User: The target is a bacterial helix-turn-helix transcriptional regulator.

Target sequence: MDFPRAVKDVREKLGLSQEDLARAINVSFATINRWENGKTKPNKMALGVFNDFCRKNRLNPYKEEGPCDATR

Starting nanobody, numbered sequentially along the chain: EVQLQASGGGFVQPGGSLRLSCAASGAPISNAHMGWFRQAPGKEREFVSAITSRSTPNHYYADSVKGRFTISRDNSKNTVYLQMNSLRAEDTATYYCAWTSRNGDSEGDLYWGQGTQVTVSS

The two are predicted to dock like this:
Amino acid sequence: MDFPRAVKDVREKLGLSQEDLARAINVSFATINRWENGKTKPNKMALGVFNDFCRKNRLNPYKEEGPCDATR
Amino acid sequence: EVQLQASGGGFVQPGGSLRLSCAASGAPISNAHMGWFRQAPGKEREFVSAITSRSTPNHYYADSVKGRFTISRDNSKNTVYLQMNSLRAEDTATYYCAWTSRNGDSEGDLYWGQGTQVTVSS
Repeated sequence: MDFPRAVKDVREKLGLSQEDLARAINVSFATINRWENGKTKPNKMALGVFNDFCRKNRLNPYKEEGPCDATR
Repeated sequence: EVQLQASGGGFVQPGGSLRLSCAASGAPISNAHMGWFRQAPGKEREFVSAITSRSTPNHYYADSVKGRFTISRDNSKNTVYLQMNSLRAEDTATYYCAWTSRNGDSEGDLYWGQGTQVTVSS
């Protein structure tokens, strides 16, 4: 699962709007929107923060439903 | 322009502790996300920890360091710290601190300090 899909999937599983997620991980709404729409490749800090946020909520953002592309 | 000075590295035996410091200038850390990364020879730079820019900041950790490392900050000194306990040989790396504004979301938005070497060996 690529990062844009992972962000959207995690947000929807938690019942969060893009604004809610932005507040929860302390980034701008515009940042969340750009991530979900594939407009920017997240920096290493953003990835680390997002991964730990997912783990704190007992989610695996990189869980695959089957074989998929190698991008994370 | 943001400038970051990381310090506090050294040689330590397994099970030991070190405290790293990252002093920032050119921008306040209170409006920034700050983090620590590390790079061992032949490996990619990897995320270690981050602290966010809110008045009550959130703290984030890589799985490999959770429970052993603690990130903190002192806004009055414009400095971020990484307390490293229960150190292991695999923690051996050059440690870098990083800064980005709260709107920074691409790799070009990260400012990097010079590294400080941490060596964990008996």

Model: All structures and binding outcomes here are model predictions rather than measurements.

User: The first candidate is G35V+S106N. Binder G35 grazes target M45, and the S106 backbone hydrogen-bonds to target N43. What happens?

Model: It ranks lower, so the starting design remains the parent. The model cannot place it reliably, leaving the cause unclear.

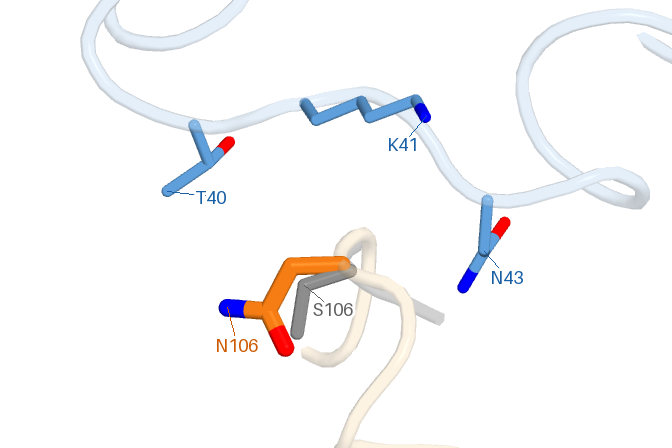
S106N beside target T40, K41 and N43, with the old side chain gray, the new one orange and the target's residues blue. Dashes in these pictures mark polar contacts in a single prediction; only those that persist from model to model count as bonds in the text.

User: What about H59F+G104I? The H59 backbone bonds to target K56, while G104 skims target N43.

Model: It ranks about level, and the parent stays. F59 keeps the backbone bond. I104 meets target V27, W35 and A46 and bonds to N43 through its backbone, but E107 loses its bond to target K44, possibly offsetting this.

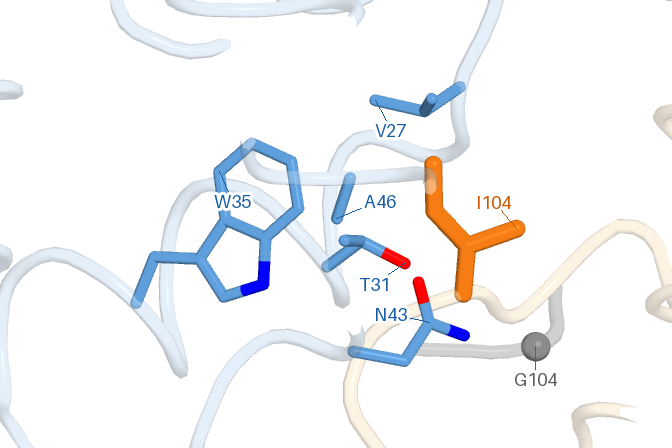
G104I among target V27, T31, W35, N43 and A46.

User: And T52L+R54Y+N58F+E107Q? T52 and R54 contact target N26, N58 bonds to target A24, and E107 contacts target N43 and K44.

Model: This is a poorer predicted binder, with no dependable pose. Hydrophobic replacements may suit these polar partners badly.

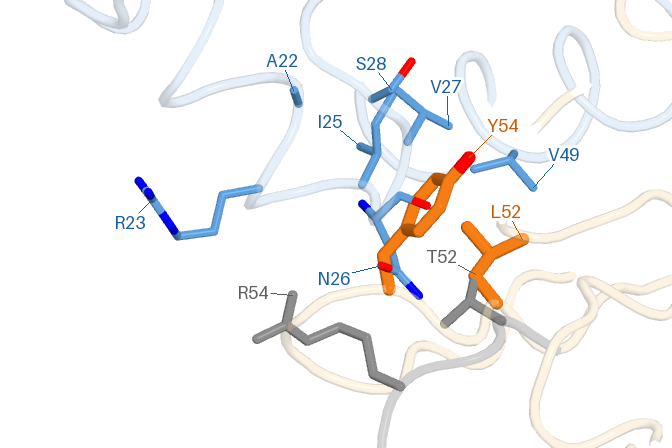
T52L+R54Y near target N26, overlaid on the parent's pose.

User: How does G35E+A50N+G104W+E107K fare? G35 and A50 adjoin target M45, G104 and E107 target N43.

Model: It ranks far lower and has no reliable placement. Polar groups around the greasy methionine could be one cause.

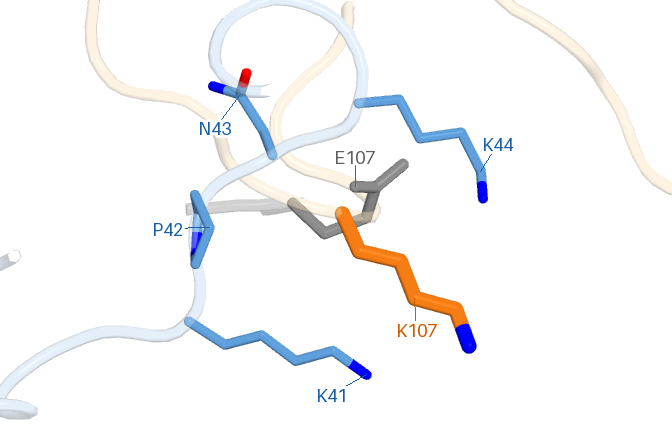
E107K near target K41 and K44, overlaid on the parent's pose.

User: Next is T100S+N103G+S106D, in CDR3. T100 rests on target M45, N103 brushes target S28, T31 and R34, and S106 bonds to target N43.

Model: It outperforms the parent in silico and replaces it. S100 adds a hydrogen bond to target N43, and the G103 backbone bonds to target T31, while D106 makes only faint contact. The backbone pairing with target N43 moves from D105 to G104, so glycine's flexibility may let the loop resettle.

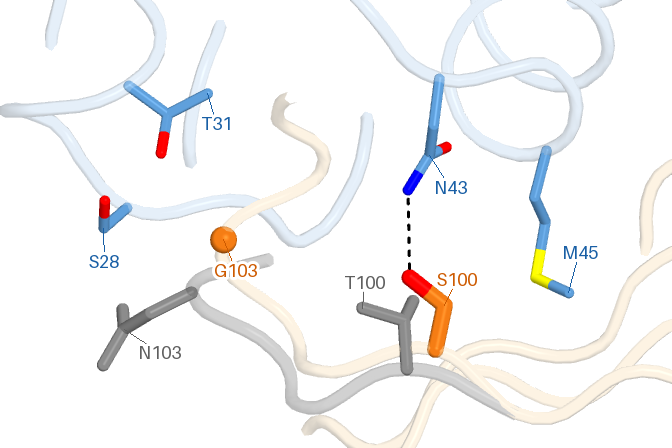
N103G+T100S with target S28, T31, N43 and M45.

User: What of H33Y+M34W+D105E? H33 bonds to target N26, M34 grazes target M45, and D105 contacts target T31 and T40 and salt-bridges R34.

Model: The rank hardly moves, so none is kept. Y33 bonds to the target's I25 backbone and meets M45 and V49, perhaps compensating for E105, which retains only target T31.

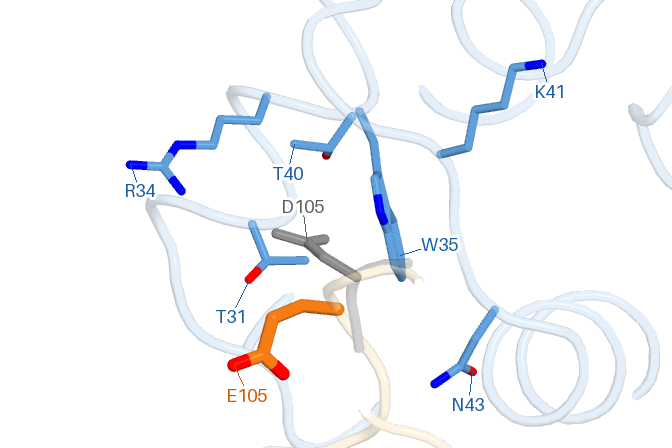
D105E beside target T31, R34 and T40.

User: And S100N+E107R+D109W? S100 contacts target N43 and M45, E107 target N43 and K44, and D109 nothing consistently.

Model: By the model, it is much less likely to bind, and its pose is uncertain. Arginine near target K41 and K44 may be repelled.

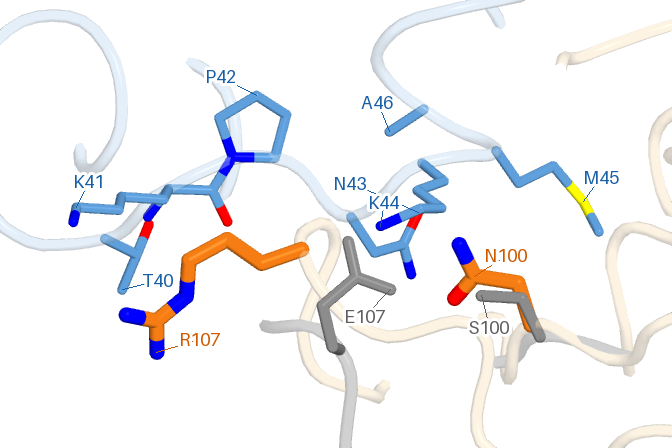
E107R+S100N near target K41, N43 and K44, overlaid on the parent's pose.

User: Consider P28S+N58T+G103D+D105A. P28 has no stable partner, N58 bonds to target A24, G103 to target T31, and D105 to target R34 and T40.

Model: It ranks higher and becomes the parent. A105 nestles against target W35 and pairs backbones with N43, while D106 takes over the target R34 salt bridge and bonds to W35. The other new residues make little or no contact. A small side chain at 105 plausibly seats the loop while its neighbour supplies the charge.

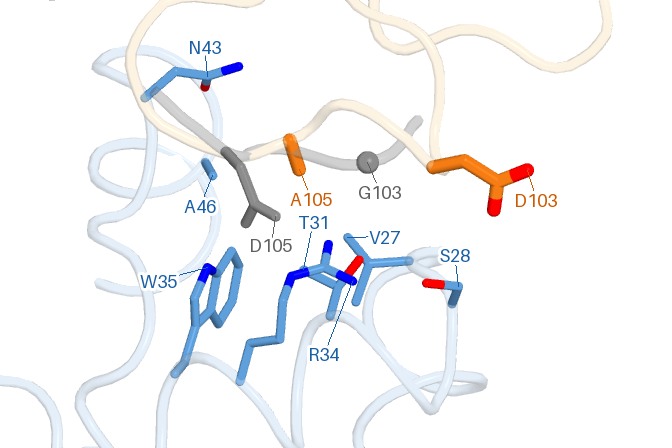
D105A+G103D with target T31, R34, W35 and N43.

User: What about G35S+S55D+D106Y+L110R? G35 skims target M45, S55 touches target I25 and N26, D106 holds target R34, W35 and T40, and L110 lies against target N43 and M45.

Model: It underperforms badly in silico, without a trustworthy pose. Removing the salt bridge and placing charge beside methionine could both hurt.

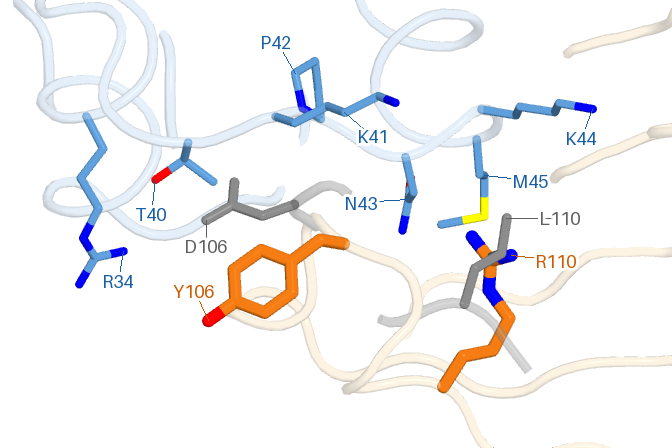
D106Y+L110R with target R34, T40, N43 and M45.

User: And T52N+R102S+A105G+D106T? T52 grazes target I25 and N26, R102 bonds to target N26 and V27, A105 contacts target W35 and N43, and D106 bridges to target R34.

Model: The modelled interaction gets weaker. N52 touches target N26, but S102 and G105 scarcely engage, and T106 offers only a backbone bond to target N43. New bonds from binder R54 and D103 apparently cannot make up the loss.

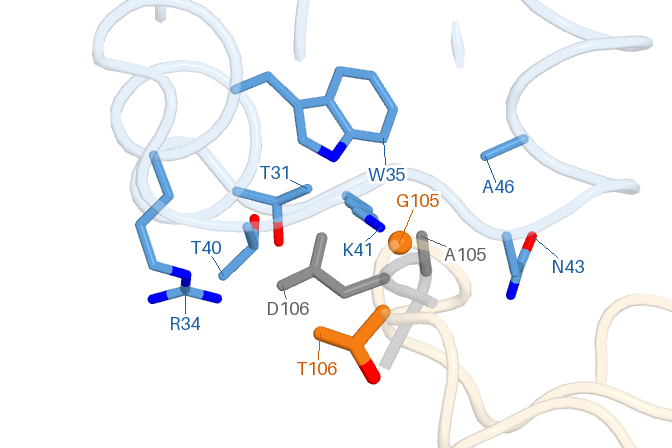
D106T+A105G with target R34, W35 and N43.

User: What if just those two neighbours, facing target W35 and R34, change to A105V+D106Y?

Model: That ranks lower. V105 touches target T31 instead of W35, and Y106 contacts target T40 and N43 with no salt bridge. E107 also releases target K41, suggesting that bulk displaces the loop.

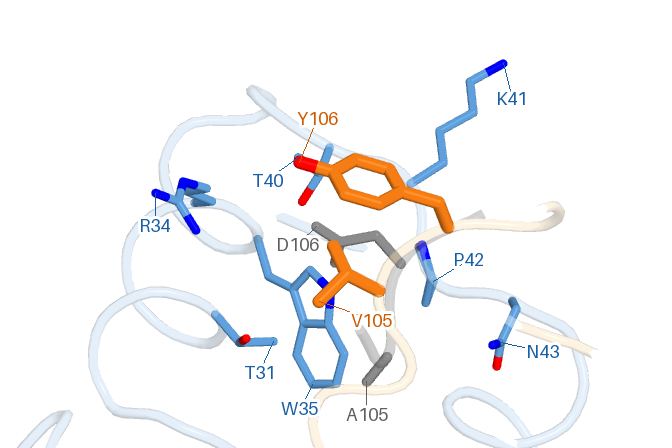
A105V+D106Y with target T31, R34, W35 and T40.

User: How about N31I+R102H+L110Y? N31 brushes target N26, R102 grips target N26 and V27, and L110 covers target N43 and M45.

Model: It is a far poorer predicted binder. I31 has no lasting contact, H102 loses the arginine's hydrogen bonds, and Y110 leaves target M45. Either of those losses could matter.

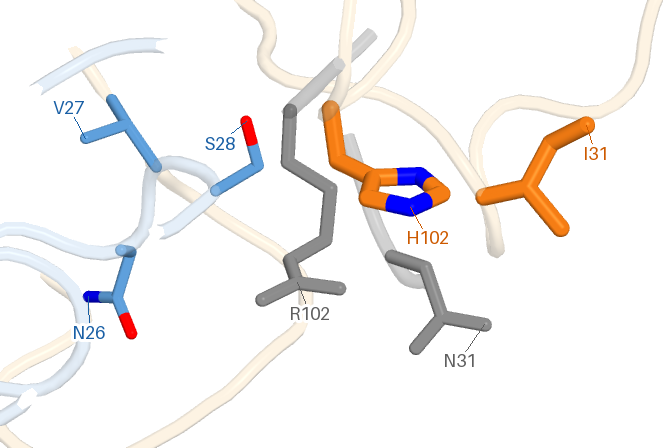
R102H+N31I beside target N26, V27 and S28.

User: And S55A+E107D+L110Y? S55 touches target I25 and N26, E107 pairs backbones with target K41, and L110 meets target N43 and M45.

Model: It ranks much lower, even though D107 adds a salt bridge to target K41. A55 disengages and Y110 again loses target M45, pointing to the leucine's fit without isolating it.

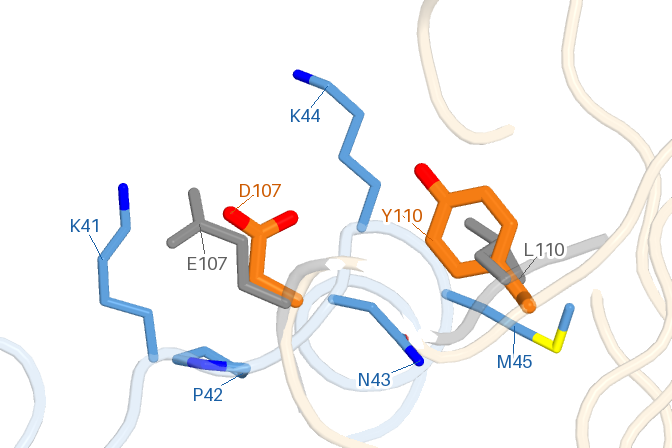
E107D+L110Y with target K41, N43 and M45.

User: What does H33L+W99L do? H33 bonds to the target's N26 backbone and touches M45, which binder W99 just reaches.

Model: Predicted binding is essentially unchanged, and the parent stays. L33 meets target M45 and V49, and Y60 gains target I25 and F53. Losses at A105 and of the D106 salt bridge may cancel those gains.

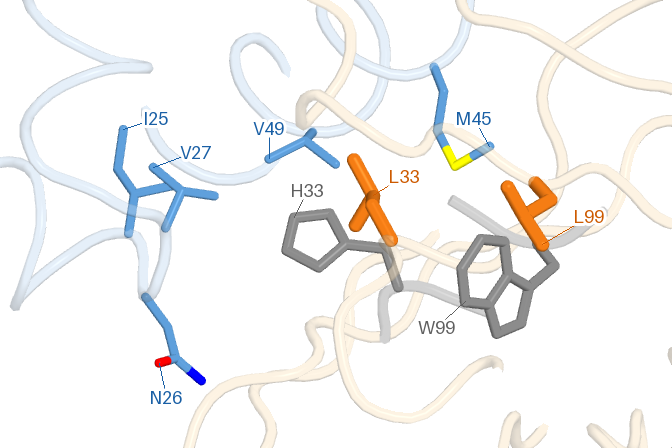
H33L+W99L with target N26, M45 and V49.

User: And D106F+L110V? D106 engages target R34, W35 and T40, and L110 target N43 and M45.

Model: The modelled interaction gets much weaker, and no clear pose emerges. Phenylalanine cannot make the aspartate's polar bonds, and valine may be too short.

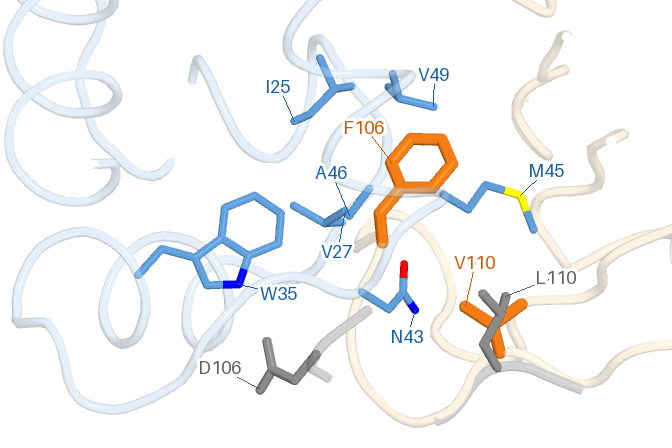
D106F+L110V near target W35, N43 and M45, overlaid on the parent's pose.

User: Next is H33N+P57G. H33 contacts target N26 and M45, and P57 leans on target K56.

Model: This is a better predicted binder and the new parent. N33 hydrogen-bonds to both the backbone and side chain of target N26, while G57 loses contact. R102 and D103 gain bonds to target S28, and Y60 reaches target F53. An amide that both donates and accepts hydrogen bonds plausibly suits asparagine, though P57G may contribute.

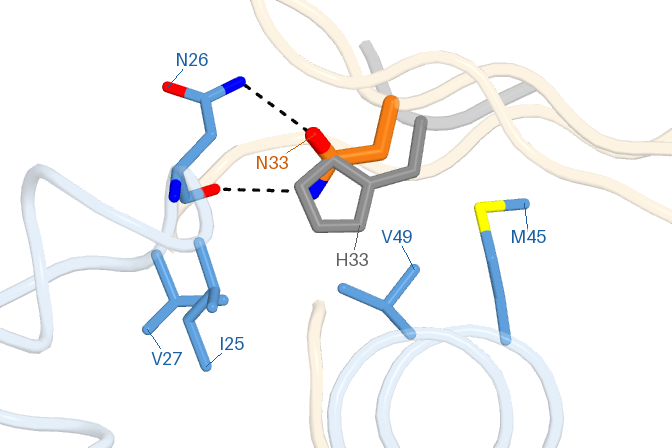
H33N with target I25, N26, V27 and M45.

User: What about A32L+N33H+S101T? A32 grazes target N26, N33 bonds to it, and S101 has no regular partner.

Model: It ranks about the same and is not adopted. L32 and T101 make no stable contact, while H33 keeps the bond to the target's N26 backbone, so the side-chain bond seems dispensable here.

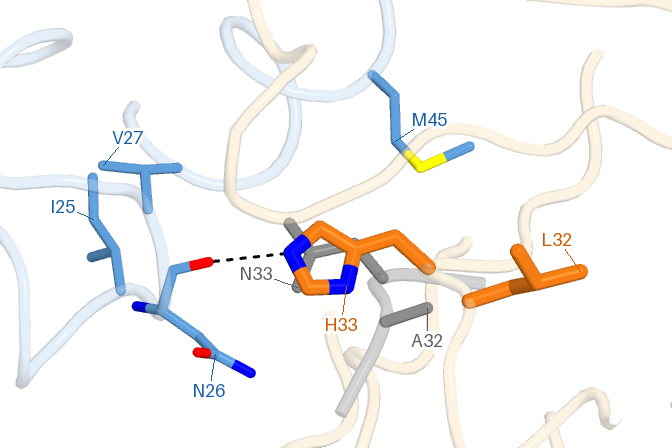
N33H+A32L with target I25, N26, V27 and M45.

User: And N33H+T56I? N33 bonds to target N26, while T56 touches nothing steadily.

Model: It underperforms in silico. H33 contacts the target's N26 backbone and M45, I56 stays unengaged, and the bonds to target S28 disappear. Since N33H is tolerated in the previous candidate, the accompanying mutations probably matter.

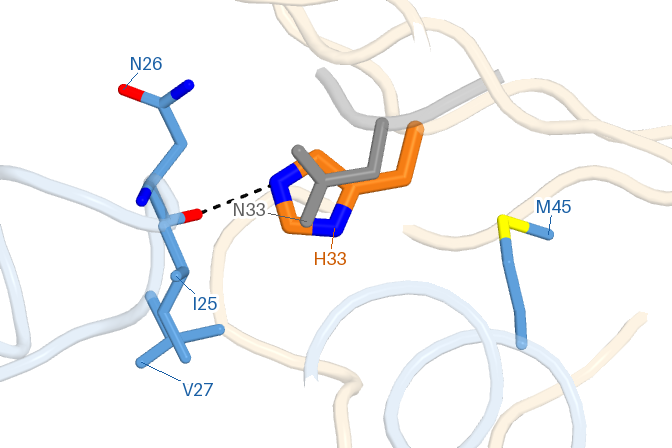
N33H with target I25, N26, V27 and M45.

User: How does S100F+D106L+E107L+L110P fare? S100 and L110 touch target M45, D106 bridges to target R34, and E107 pairs with target K41.

Model: It ranks far lower. F100 meets target N43 and M45, but L106, L107 and P110 all disengage, and A105 loses its packing. Stripping polar groups and introducing proline probably reshapes CDR3.

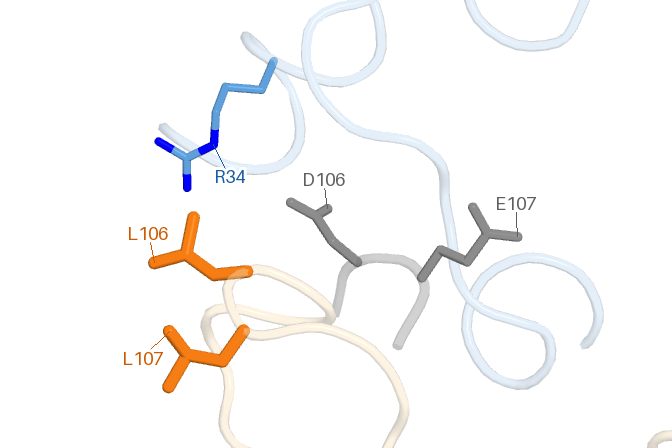
D106L+E107L near target R34, with the parent overlaid on the new pose.

User: Which design is best overall, and what does this target want?

Model: The H33N+P57G candidate, which ranks far higher than the start. Altogether it carries P28S+H33N+P57G+N58T+T100S+N103D+D105A+S106D.

Its sequence: EVQLQASGGGFVQPGGSLRLSCAASGASISNANMGWFRQAPGKEREFVSAITSRSTGTHYYADSVKGRFTISRDNSKNTVYLQMNSLRAEDTATYYCAWSSRDGADEGDLYWGQGTQVTVSS

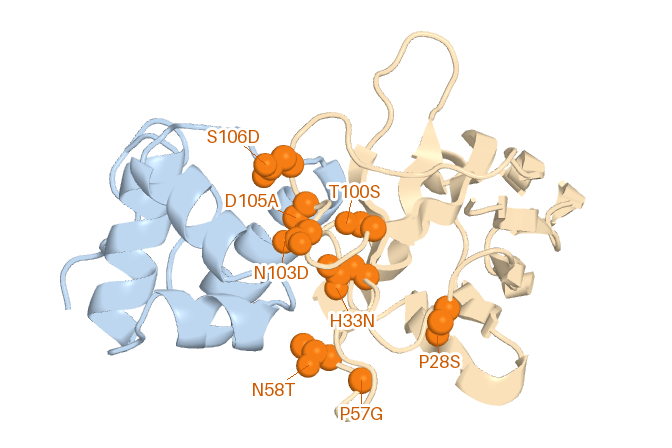
The final complex, with the target pale blue, the binder pale orange and side chains differing from the start as orange spheres.

In CDR3, the predictions favor a small alanine at 105 against target V27 and W35, followed by aspartate at 106 for target R34, W35 and T40. They also favor arginine at 102 along target N26 to S28, leucine at 110 on target M45, and backbone pairing from A105 and E107 to target N43 and K41. Asparagine at 33 suits target N26, though that position tolerates alternatives.

The framework supplies contacts left untested: aromatic F37, F47 and Y60 against the target helix running from K44, and salt bridges from D63 and K66 to target R55 and D52.

The predictions disfavor replacing binder G35, R102 or L110, putting bulky hydrophobic residues at 106, and placing positive charge at 107. Every candidate combines mutations, so each of these preferences remains an inference.